Antibody recognition of a helix-turn-helix surface

The surface covered by this antibody Fv belongs to a helix-turn-helix domain-containing protein from Actinomycetes. It comprises an alanine-rich helical face, a projecting arginine, nearby tyrosines and adjoining stretches of loop.

Target sequence: MKTRGAERAQERAVLKAAYESGASIRALAAAHGHSYGYVHDALTETGTQLRGRGGPNNRNPVPPSQG

Starting antibody: VH: EVQLVQSGAEVKKPGSSVKVSCKASGGTFRNYDFSWVRQAPGQGLEWMGVIFVRFGVTNYAQKFQGRVTITADESTSTAYMELSSLRSEDTAVYYCAREKPGSDEGGALLYWGQGTLVTVSS VL: NFMLTQPHSVSESPGKTVTISCTRSSGSIGKSDVQWYQQRPGSAPTTVIYDDNKRPSGVPDRFSGSIDSSSNSASLTISGLKTEDEADYYCQSTDDDTVNDVFGGGTKLTVL

Predicted starting complex, target first:
């Protein structure tokens, strides 16, 4: 019998991979039908290095168009 | 450079629909999320919904659920917002806005279109 | 969803400092990043603060953002006020359960 634990571990691997490729926690929560908190916890519990709130390397944002 | 260019102003009758386009340039289209925000004359900003292009998933504000449809076309780098069953209260400027790339939480709208005036009058 | 409450208007003289508050009605302000947008009449909004306290390129450092957990609020502070800062200002955050965006009601800043 496949347990909820195995199914959860598989989903968490998918969340981790998508996050590491650039997806936001918000986008993952929407796509997988979870809360922000659930996805955040899934990432931390799988050892994912989070970019952080605002991020330490706040990627050089392109300013809004002024045109 | 990232730019968002919206379709032109529209005048609509009550009960009809409007579809506003938002052409994006710069960056990889599917890596960005697009929100639609409207502003009635003299009023504040009102969030309508978002499309997460990478996943093809939408979230809508409860007020617009059932009347709004947000879509994206990767081949033309264009997001769309369609609002049906228009009423005079829907007269507003409609903005598309694009999320900051690589954000952790999401939701930061760094790039705004110029806005599209939709006037609903009998 | 929660609400974000801003004062309807604030005013201050050129050269002075103004602070615009944004109070979250339920749940912690710290659960989601807070953004601030400036909108001059007839123009689209532009972003002056994102991720609580970060400035986009081109936004002067006299604009700053902060979070106060004790009052459950965010603040936009503009020092050295200039007449060009006269605009409407909106805070925005994301609901941590629904992941939908929430805007504050907006604040009209007058520079006298």
């Amino acid at each position: 019998m496949k347990t909820r634990g195995a199914e959860r571990a598989q989903e968490r691997a998918v969340l981790k991979a998508a996050y590491e490729s650039g997806a936001s926690i918000r986008a993952l929560a929407a796509a997988h039908g979870h809360s922000y908190g659930y996805v955040h916890d899934a990432l931390t519990e799988t050892g994912t290095q989070l970019r952080g709130r605002g991020g330490p390397n706040n990627r050089n944002p392109v300013p809004p168009s002024q045109g | 450079e990232v730019q968002l260019v919206q379709s032109g102003a529209e005048v609509k009758k009550p009960g009809s629909s409007v579809k506003v386009s938002c052409k994006a340039s710069g960056g990889t289209f599917r890596n960005y999320d697009f929100s639609w925000v409207r502003q009635a004359p003299g009023q504040g900003l009102e969030w309508m919904g978002v499309i997460f292009v990478r996943f093809g998933v939408t979230n809508y504000a409860q007020k617009f659920q059932g009347r709004v449809t947000i879509t994206a076309d990767e081949s033309t780098s264009t997001a769309y917002m369609e609002l049906s069953s228009l009423r005079s209260e829907d007269t507003a400027v409609y903005y598309c806005a694009r999320e900051k790339p690589g954000s952790d939480e999401g939701g930061a709208l760094l790039y705004w279109g110029q806005g599209t005036l939709v006037t609903v009058s009998s | 969803n929660f609400m974000l409450t801003q004062p309807h208007s604030v005013s201050e003289s050129p050269g002075k400092t103004v602070t615009i508050s944004c109070t979250r009605s339920s749940g912690s302000i710290g659960k989601s990043d807070v953004q601030w947008y400036q909108q001059r009449p007839g123009s689209a909004p532009t972003t002056v603060i994102y991720d609580d306290n970060k400035r986009p390129s081109g936004v002067p450092d006299r604009f700053s953002g902060s979070i106060d957990s004790s009052s459950n609020s965010a603040s936009l502070t503009i020092s050295g006020l200039k007449t060009e800062d006269e605009a409407d200002y909106y805070c925005q955050s994301t609901d941590d359960d629904t992941v939908n965006d929430v805007f504050g009601g907006g604040t009209k800043l007058t520079v006298l």

All structures and binding outcomes here are computed predictions, and none comes from an experiment. Residues are numbered sequentially along each chain, not by an antibody convention. Each variant is made from the incumbent, the best design so far, and compared with it.

1. Glycine goes in place of light-chain Asp96, whose backbone hydrogen-bonds to that of target Tyr36. The variant is predicted to be about as able to bind as the incumbent, which stays. The pose shifts but the bond survives, presumably because it needs no side chain.

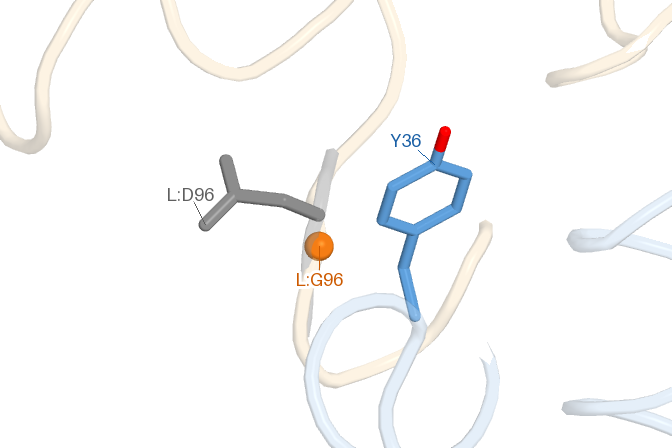
Glycine (orange) in place of light-chain Asp96 (gray), with target Tyr36 (blue). Here and below, any dashes link polar atoms that lie close in one sampled model; the description keeps to bonds found in a majority of the models.

2. Isoleucine stands in place of heavy-chain Asp104, which lies against target Tyr19, Arg51 and Gly52 and hydrogen-bonds to the backbones of Ile25 and Gly52. Predicted binding holds steady, and aspartate is kept. Isoleucine touches target Leu50 and Gly52 and makes a backbone hydrogen bond to Tyr36, so new contacts may offset those lost.

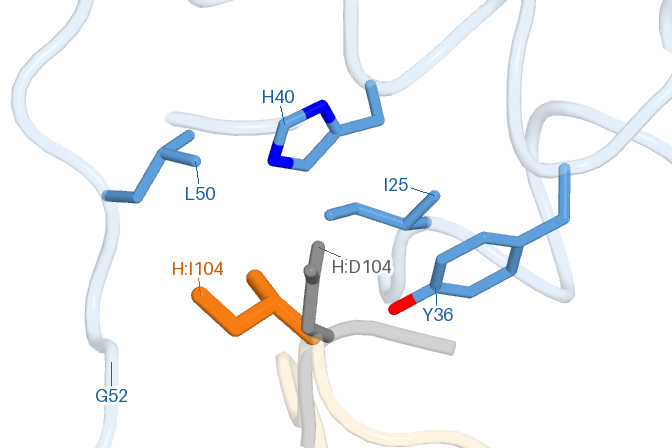
Isoleucine in place of heavy-chain Asp104, the old binder overlaid on the new pose, with target Ile25, Tyr36, Leu50 and Gly52.

3. Aspartate appears in place of heavy-chain Phe52, whose ring covers target Arg26, Ala27 and Ala30. The mutation is predicted to be strongly affinity-reducing and is dropped. No reliable pose emerges, but a short, charged group is probably a poor cover for alanine methyls.

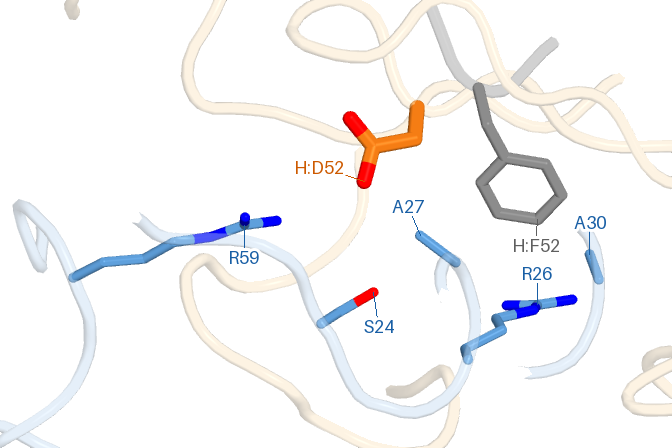
Aspartate in place of heavy-chain Phe52, with target Arg26, Ala27 and Ala30.

4. Phenylalanine goes in place of heavy-chain Tyr111, which has no consistent contact with the target. The antibody is expected to bind about equally well, and tyrosine stays. Phenylalanine makes no lasting contact either, and the hydroxyl seems dispensable.

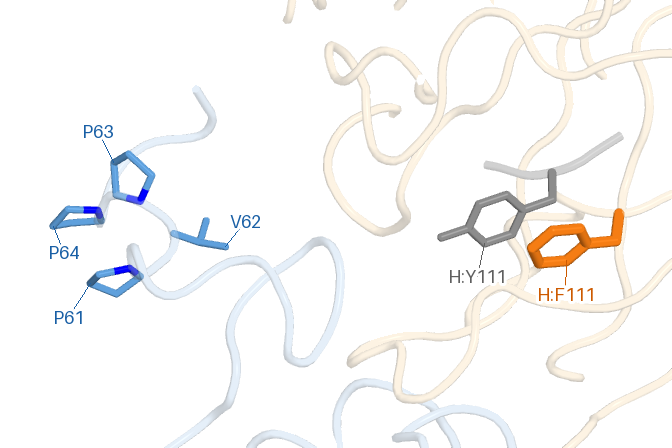
Phenylalanine in place of heavy-chain Tyr111, with target Pro61, Val62, Pro63 and Pro64.

5. Tyrosine stands in place of light-chain Asp33, the salt-bridge partner of target Arg53. Modelled binding stays level, leaving the incumbent unchanged. In a shifted pose the tyrosine only grazes target Gly52, which suggests that the bridge contributes little on balance.

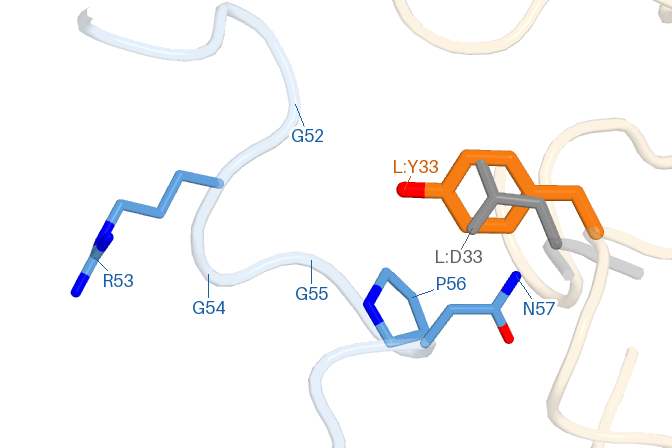
Tyrosine in place of light-chain Asp33, with target Gly52 through Asn57.

6. Serine appears in place of heavy-chain Gly107, which just brushes target Arg26. The mutation is computed to be affinity-neutral and is not kept. Serine rests against Arg26 and heavy-chain Asp104 gains a hydrogen bond to the target Arg51 backbone, while heavy-chain Glu105 loses its packing with target Tyr36. These changes may cancel.

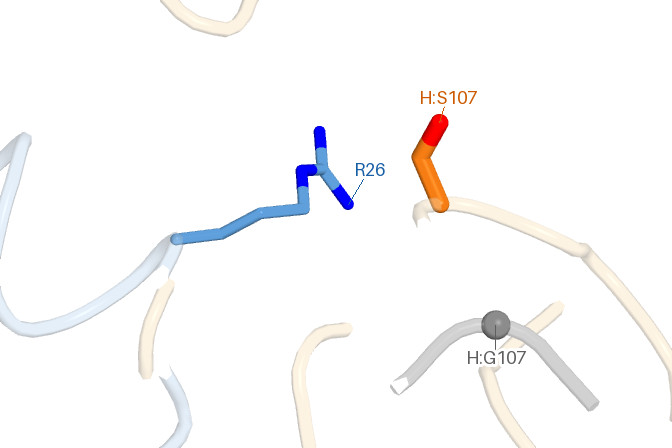
Serine in place of heavy-chain Gly107, with target Arg26.

7. Leucine goes in place of light-chain Val99, which makes a backbone hydrogen bond to target Arg26 and sits against Arg26, Ala30 and Tyr36. The variant is predicted to bind better and becomes the incumbent. In a shifted pose, leucine keeps the bond and contacts target Arg26, Ala29 and Ala30, while light-chain Asp96 settles against target Tyr36. The longer nonpolar side chain probably fits the alanine face better.

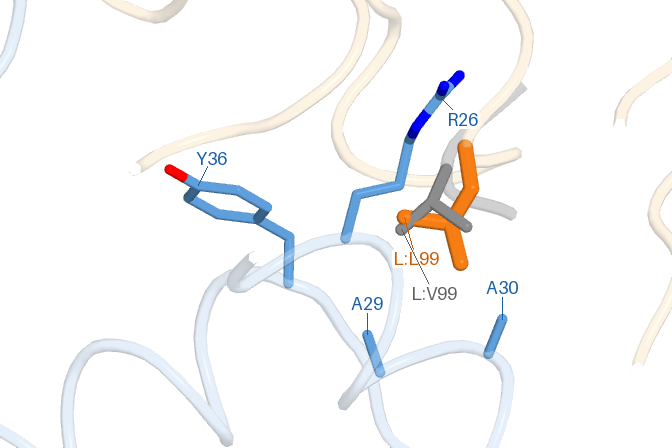
Leucine in place of light-chain Val99, with target Arg26, Ala29, Ala30 and Tyr36.

8. Asparagine stands in place of heavy-chain Gly102, which forms a backbone hydrogen bond to target Arg51. Predicted binding improves, and the mutation is carried forward. The bond is unchanged, so contacts do not explain the gain. Replacing glycine may make the loop less flexible.

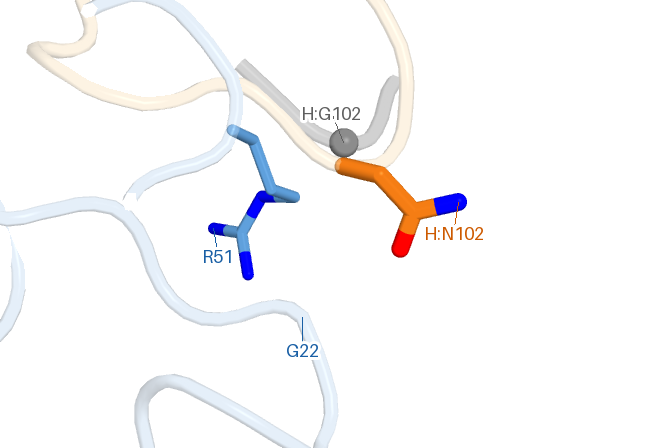
Asparagine in place of heavy-chain Gly102, with target Gly22 and Arg51.

9. Valine returns in place of light-chain Leu99, which touches target Arg26, Ala29 and Ala30 and has a backbone hydrogen bond to Arg26. The reversal is modelled as affinity-reducing, so leucine stays. The pose shifts, and light-chain Asp33 and Asp96 regain their bonds to target Arg53 and Tyr36, respectively. Valine misses target Ala29, however, and the poorer fit apparently outweighs them.

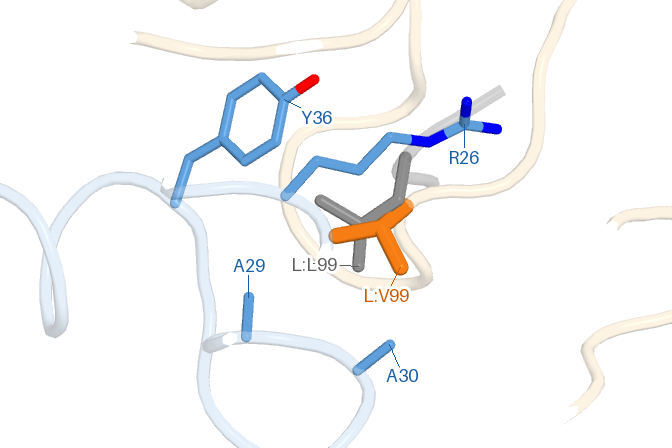
Valine in place of light-chain Leu99, with target Arg26, Ala29, Ala30 and Tyr36.

10. Glycine goes in place of light-chain Asp101, which forms a salt bridge with target Arg26. The variant is expected to bind about as well, and aspartate is retained. Glycine scarcely reaches Arg26, but the pose shifts and light-chain Thr94 meets the arginine, perhaps compensating.

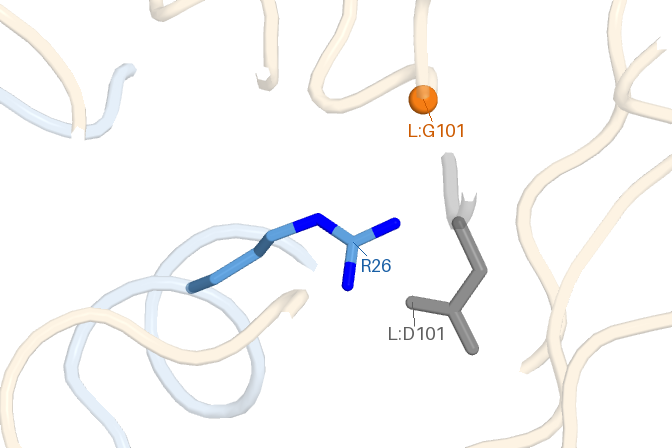
Glycine in place of light-chain Asp101, with target Arg26.

11. Isoleucine stands in place of light-chain Leu99, which covers target Arg26, Ala29 and Ala30 and bonds through its backbone to Arg26. Predicted binding deteriorates sharply, and leucine remains. Isoleucine touches target Arg26, Ala29 and Tyr36 but loses Ala30 and the hydrogen bond, although light-chain Asp96 regains its backbone bond to Tyr36. Branching next to the backbone, a feature shared with valine, may suit this site poorly.

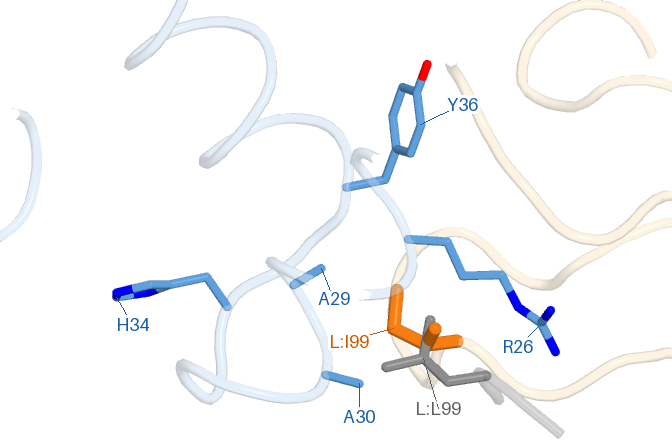
Isoleucine in place of light-chain Leu99, with target Arg26, Ala29, Ala30 and Tyr36.

12. Tryptophan appears in place of heavy-chain Gly107, which lightly touches target Arg26. The mutation is predicted to be affinity-reducing and is set aside. Tryptophan lies against target Arg26 and Tyr36 and hydrogen-bonds to the latter, and the shifted pose adds contacts with target Gly22 and Ser24. Yet heavy-chain Val57 leaves target Ala31, and heavy-chain Ser103 and Asp104 lose backbone bonds to target Arg51 and Ile25. The bulky ring seems to disrupt more than it adds.

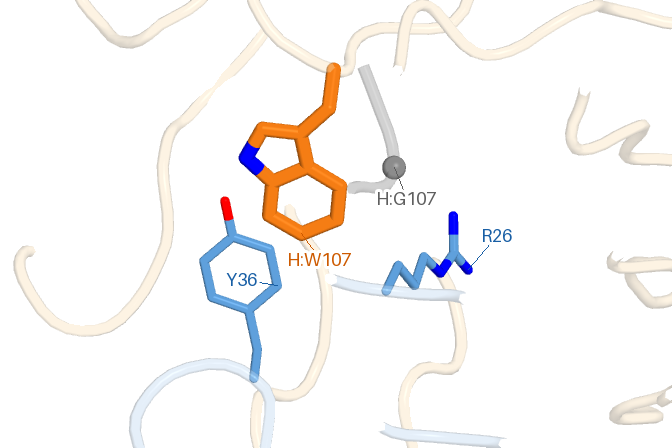
Tryptophan in place of heavy-chain Gly107, the old binder overlaid on the new pose, with target Arg26 and Tyr36.

13. Tyrosine goes in place of heavy-chain Phe52, the ring over target Arg26, Ala27 and Ala30. The variant is predicted to be similarly able to bind, and phenylalanine stays. Tyrosine preserves the packing and adds a hydrogen bond to Arg26, while light-chain Asp33 pairs again with target Arg53. The ring likely matters more than these polar additions.

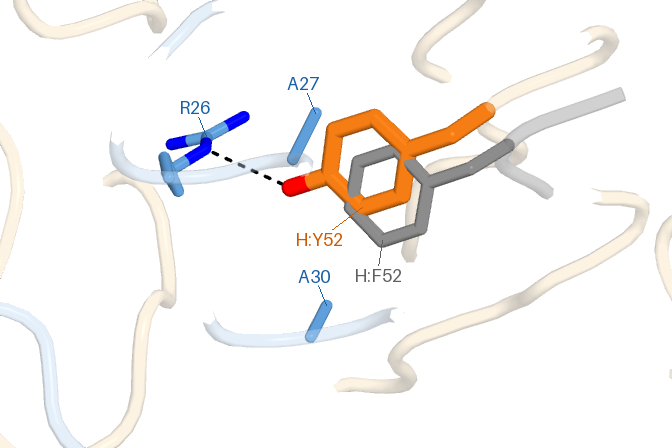
Tyrosine in place of heavy-chain Phe52, with target Arg26, Ala27 and Ala30.

14. Aspartate stands in place of heavy-chain Glu105, which bonds backbone to backbone with target Arg26, leans on Tyr36 and forms a salt bridge with Arg53. Computed binding weakens, so glutamate is kept. Aspartate touches and hydrogen-bonds to Tyr36 but loses both arginine interactions. Despite hydrogen bonds gained elsewhere, the same charge on a shorter side chain appears insufficient.

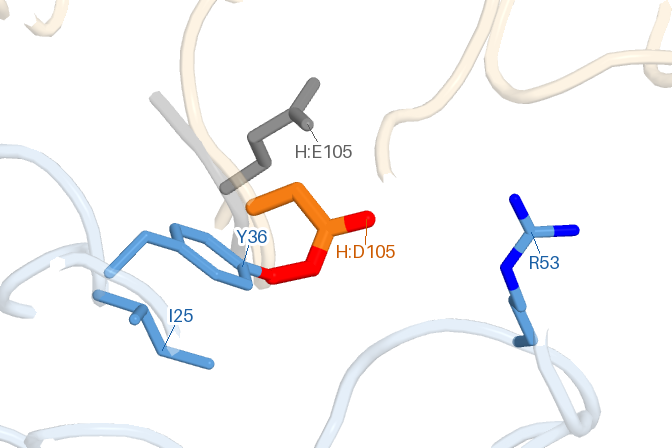
Aspartate in place of heavy-chain Glu105, with target Ile25, Tyr36 and Arg53.

15. Phenylalanine appears in place of heavy-chain Asp33, which only skims target Ser24 and Ala27. The mutation is modelled as severely affinity-reducing and is discarded. Without a dependable pose the cause is uncertain, though there may be no room for a ring.

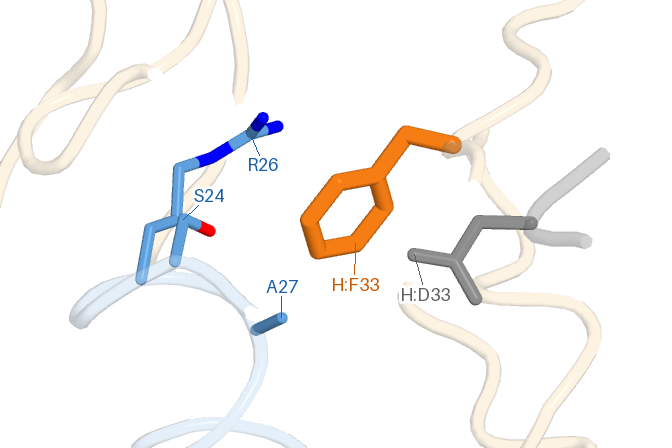
Phenylalanine in place of heavy-chain Asp33, with target Ser24, Arg26 and Ala27.

16. Leucine goes in place of light-chain Asp96, which now rests against target Tyr36. The antibody is expected to bind better, and this variant becomes the incumbent. Leucine meets the same tyrosine, and a nonpolar side chain plausibly suits the aromatic ring better than a carboxylate does.

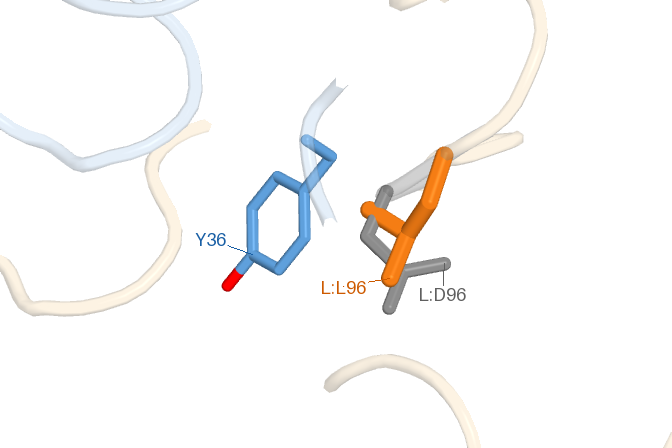
Leucine in place of light-chain Asp96, with target Tyr36.

17. Serine stands in place of heavy-chain Tyr111, which makes no persistent target contact. Predicted binding declines, and tyrosine remains. Serine makes none either, but heavy-chain Glu105 loses its backbone bond to target Arg26, while heavy-chain Asp104 gains contacts with target Tyr19, Ile25 and Arg51. Since phenylalanine is tolerated, a ring here may support the loop's shape.

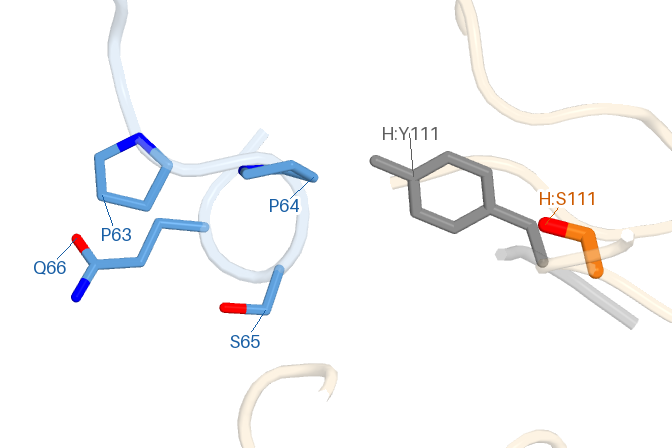
Serine in place of heavy-chain Tyr111, with target Pro63, Pro64, Ser65 and Gln66.

18. Glycine appears in place of heavy-chain Ser103, which makes a backbone hydrogen bond to target Arg51. The mutation is predicted to be affinity-neutral and is not adopted. The bond persists and heavy-chain Asp104 gains one to the target Gly52 backbone, so the serine side chain seems to add little.

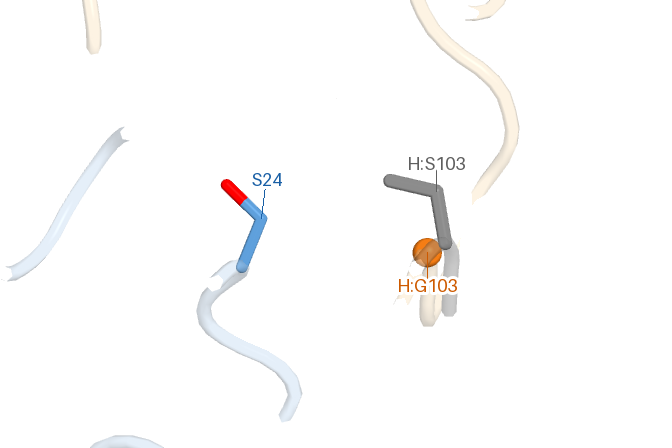
Glycine in place of heavy-chain Ser103, with target Ser24.

The best design of the series has asparagine in place of heavy-chain Gly102 and leucine in place of both light-chain Asp96 and Val99. It is predicted to bind far better than the starting antibody, and its interface is modelled with confidence.

Final antibody: VH: EVQLVQSGAEVKKPGSSVKVSCKASGGTFRNYDFSWVRQAPGQGLEWMGVIFVRFGVTNYAQKFQGRVTITADESTSTAYMELSSLRSEDTAVYYCAREKPNSDEGGALLYWGQGTLVTVSS VL: NFMLTQPHSVSESPGKTVTISCTRSSGSIGKSDVQWYQQRPGSAPTTVIYDDNKRPSGVPDRFSGSIDSSSNSASLTISGLKTEDEADYYCQSTDLDTLNDVFGGGTKLTVL

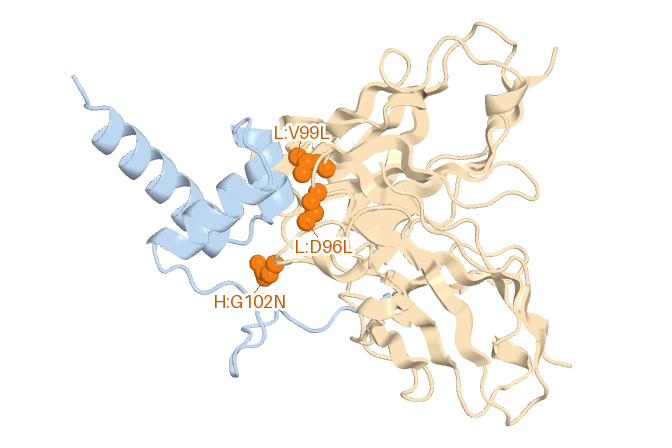
The final complex, with the target pale blue, the antibody pale orange and side chains that differ from the start as orange spheres.

The predictions favor nonpolar cover for the target's alanine-rich face: an aromatic ring at heavy-chain position 52, alongside heavy-chain Phe55 and Val57, neither of which is varied here. They favor leucine at light-chain position 99, over target Arg26, Ala29 and Ala30, and at light-chain position 96, against target Tyr36.

Heavy-chain positions 102 to 105 supply backbone hydrogen bonds to target Ile25, Arg26 and Arg51, with asparagine preferred to glycine at 102 and glutamate to aspartate at 105. Heavy-chain Glu99 and light-chain Asp101 pair with target Arg26, although the light-chain charge appears dispensable. Heavy-chain position 111 does best with a ring, despite lacking steady target contact.

The predictions disfavor aspartate at heavy-chain position 52, valine and especially isoleucine at light-chain position 99, and bulky rings at heavy-chain positions 33 and 107.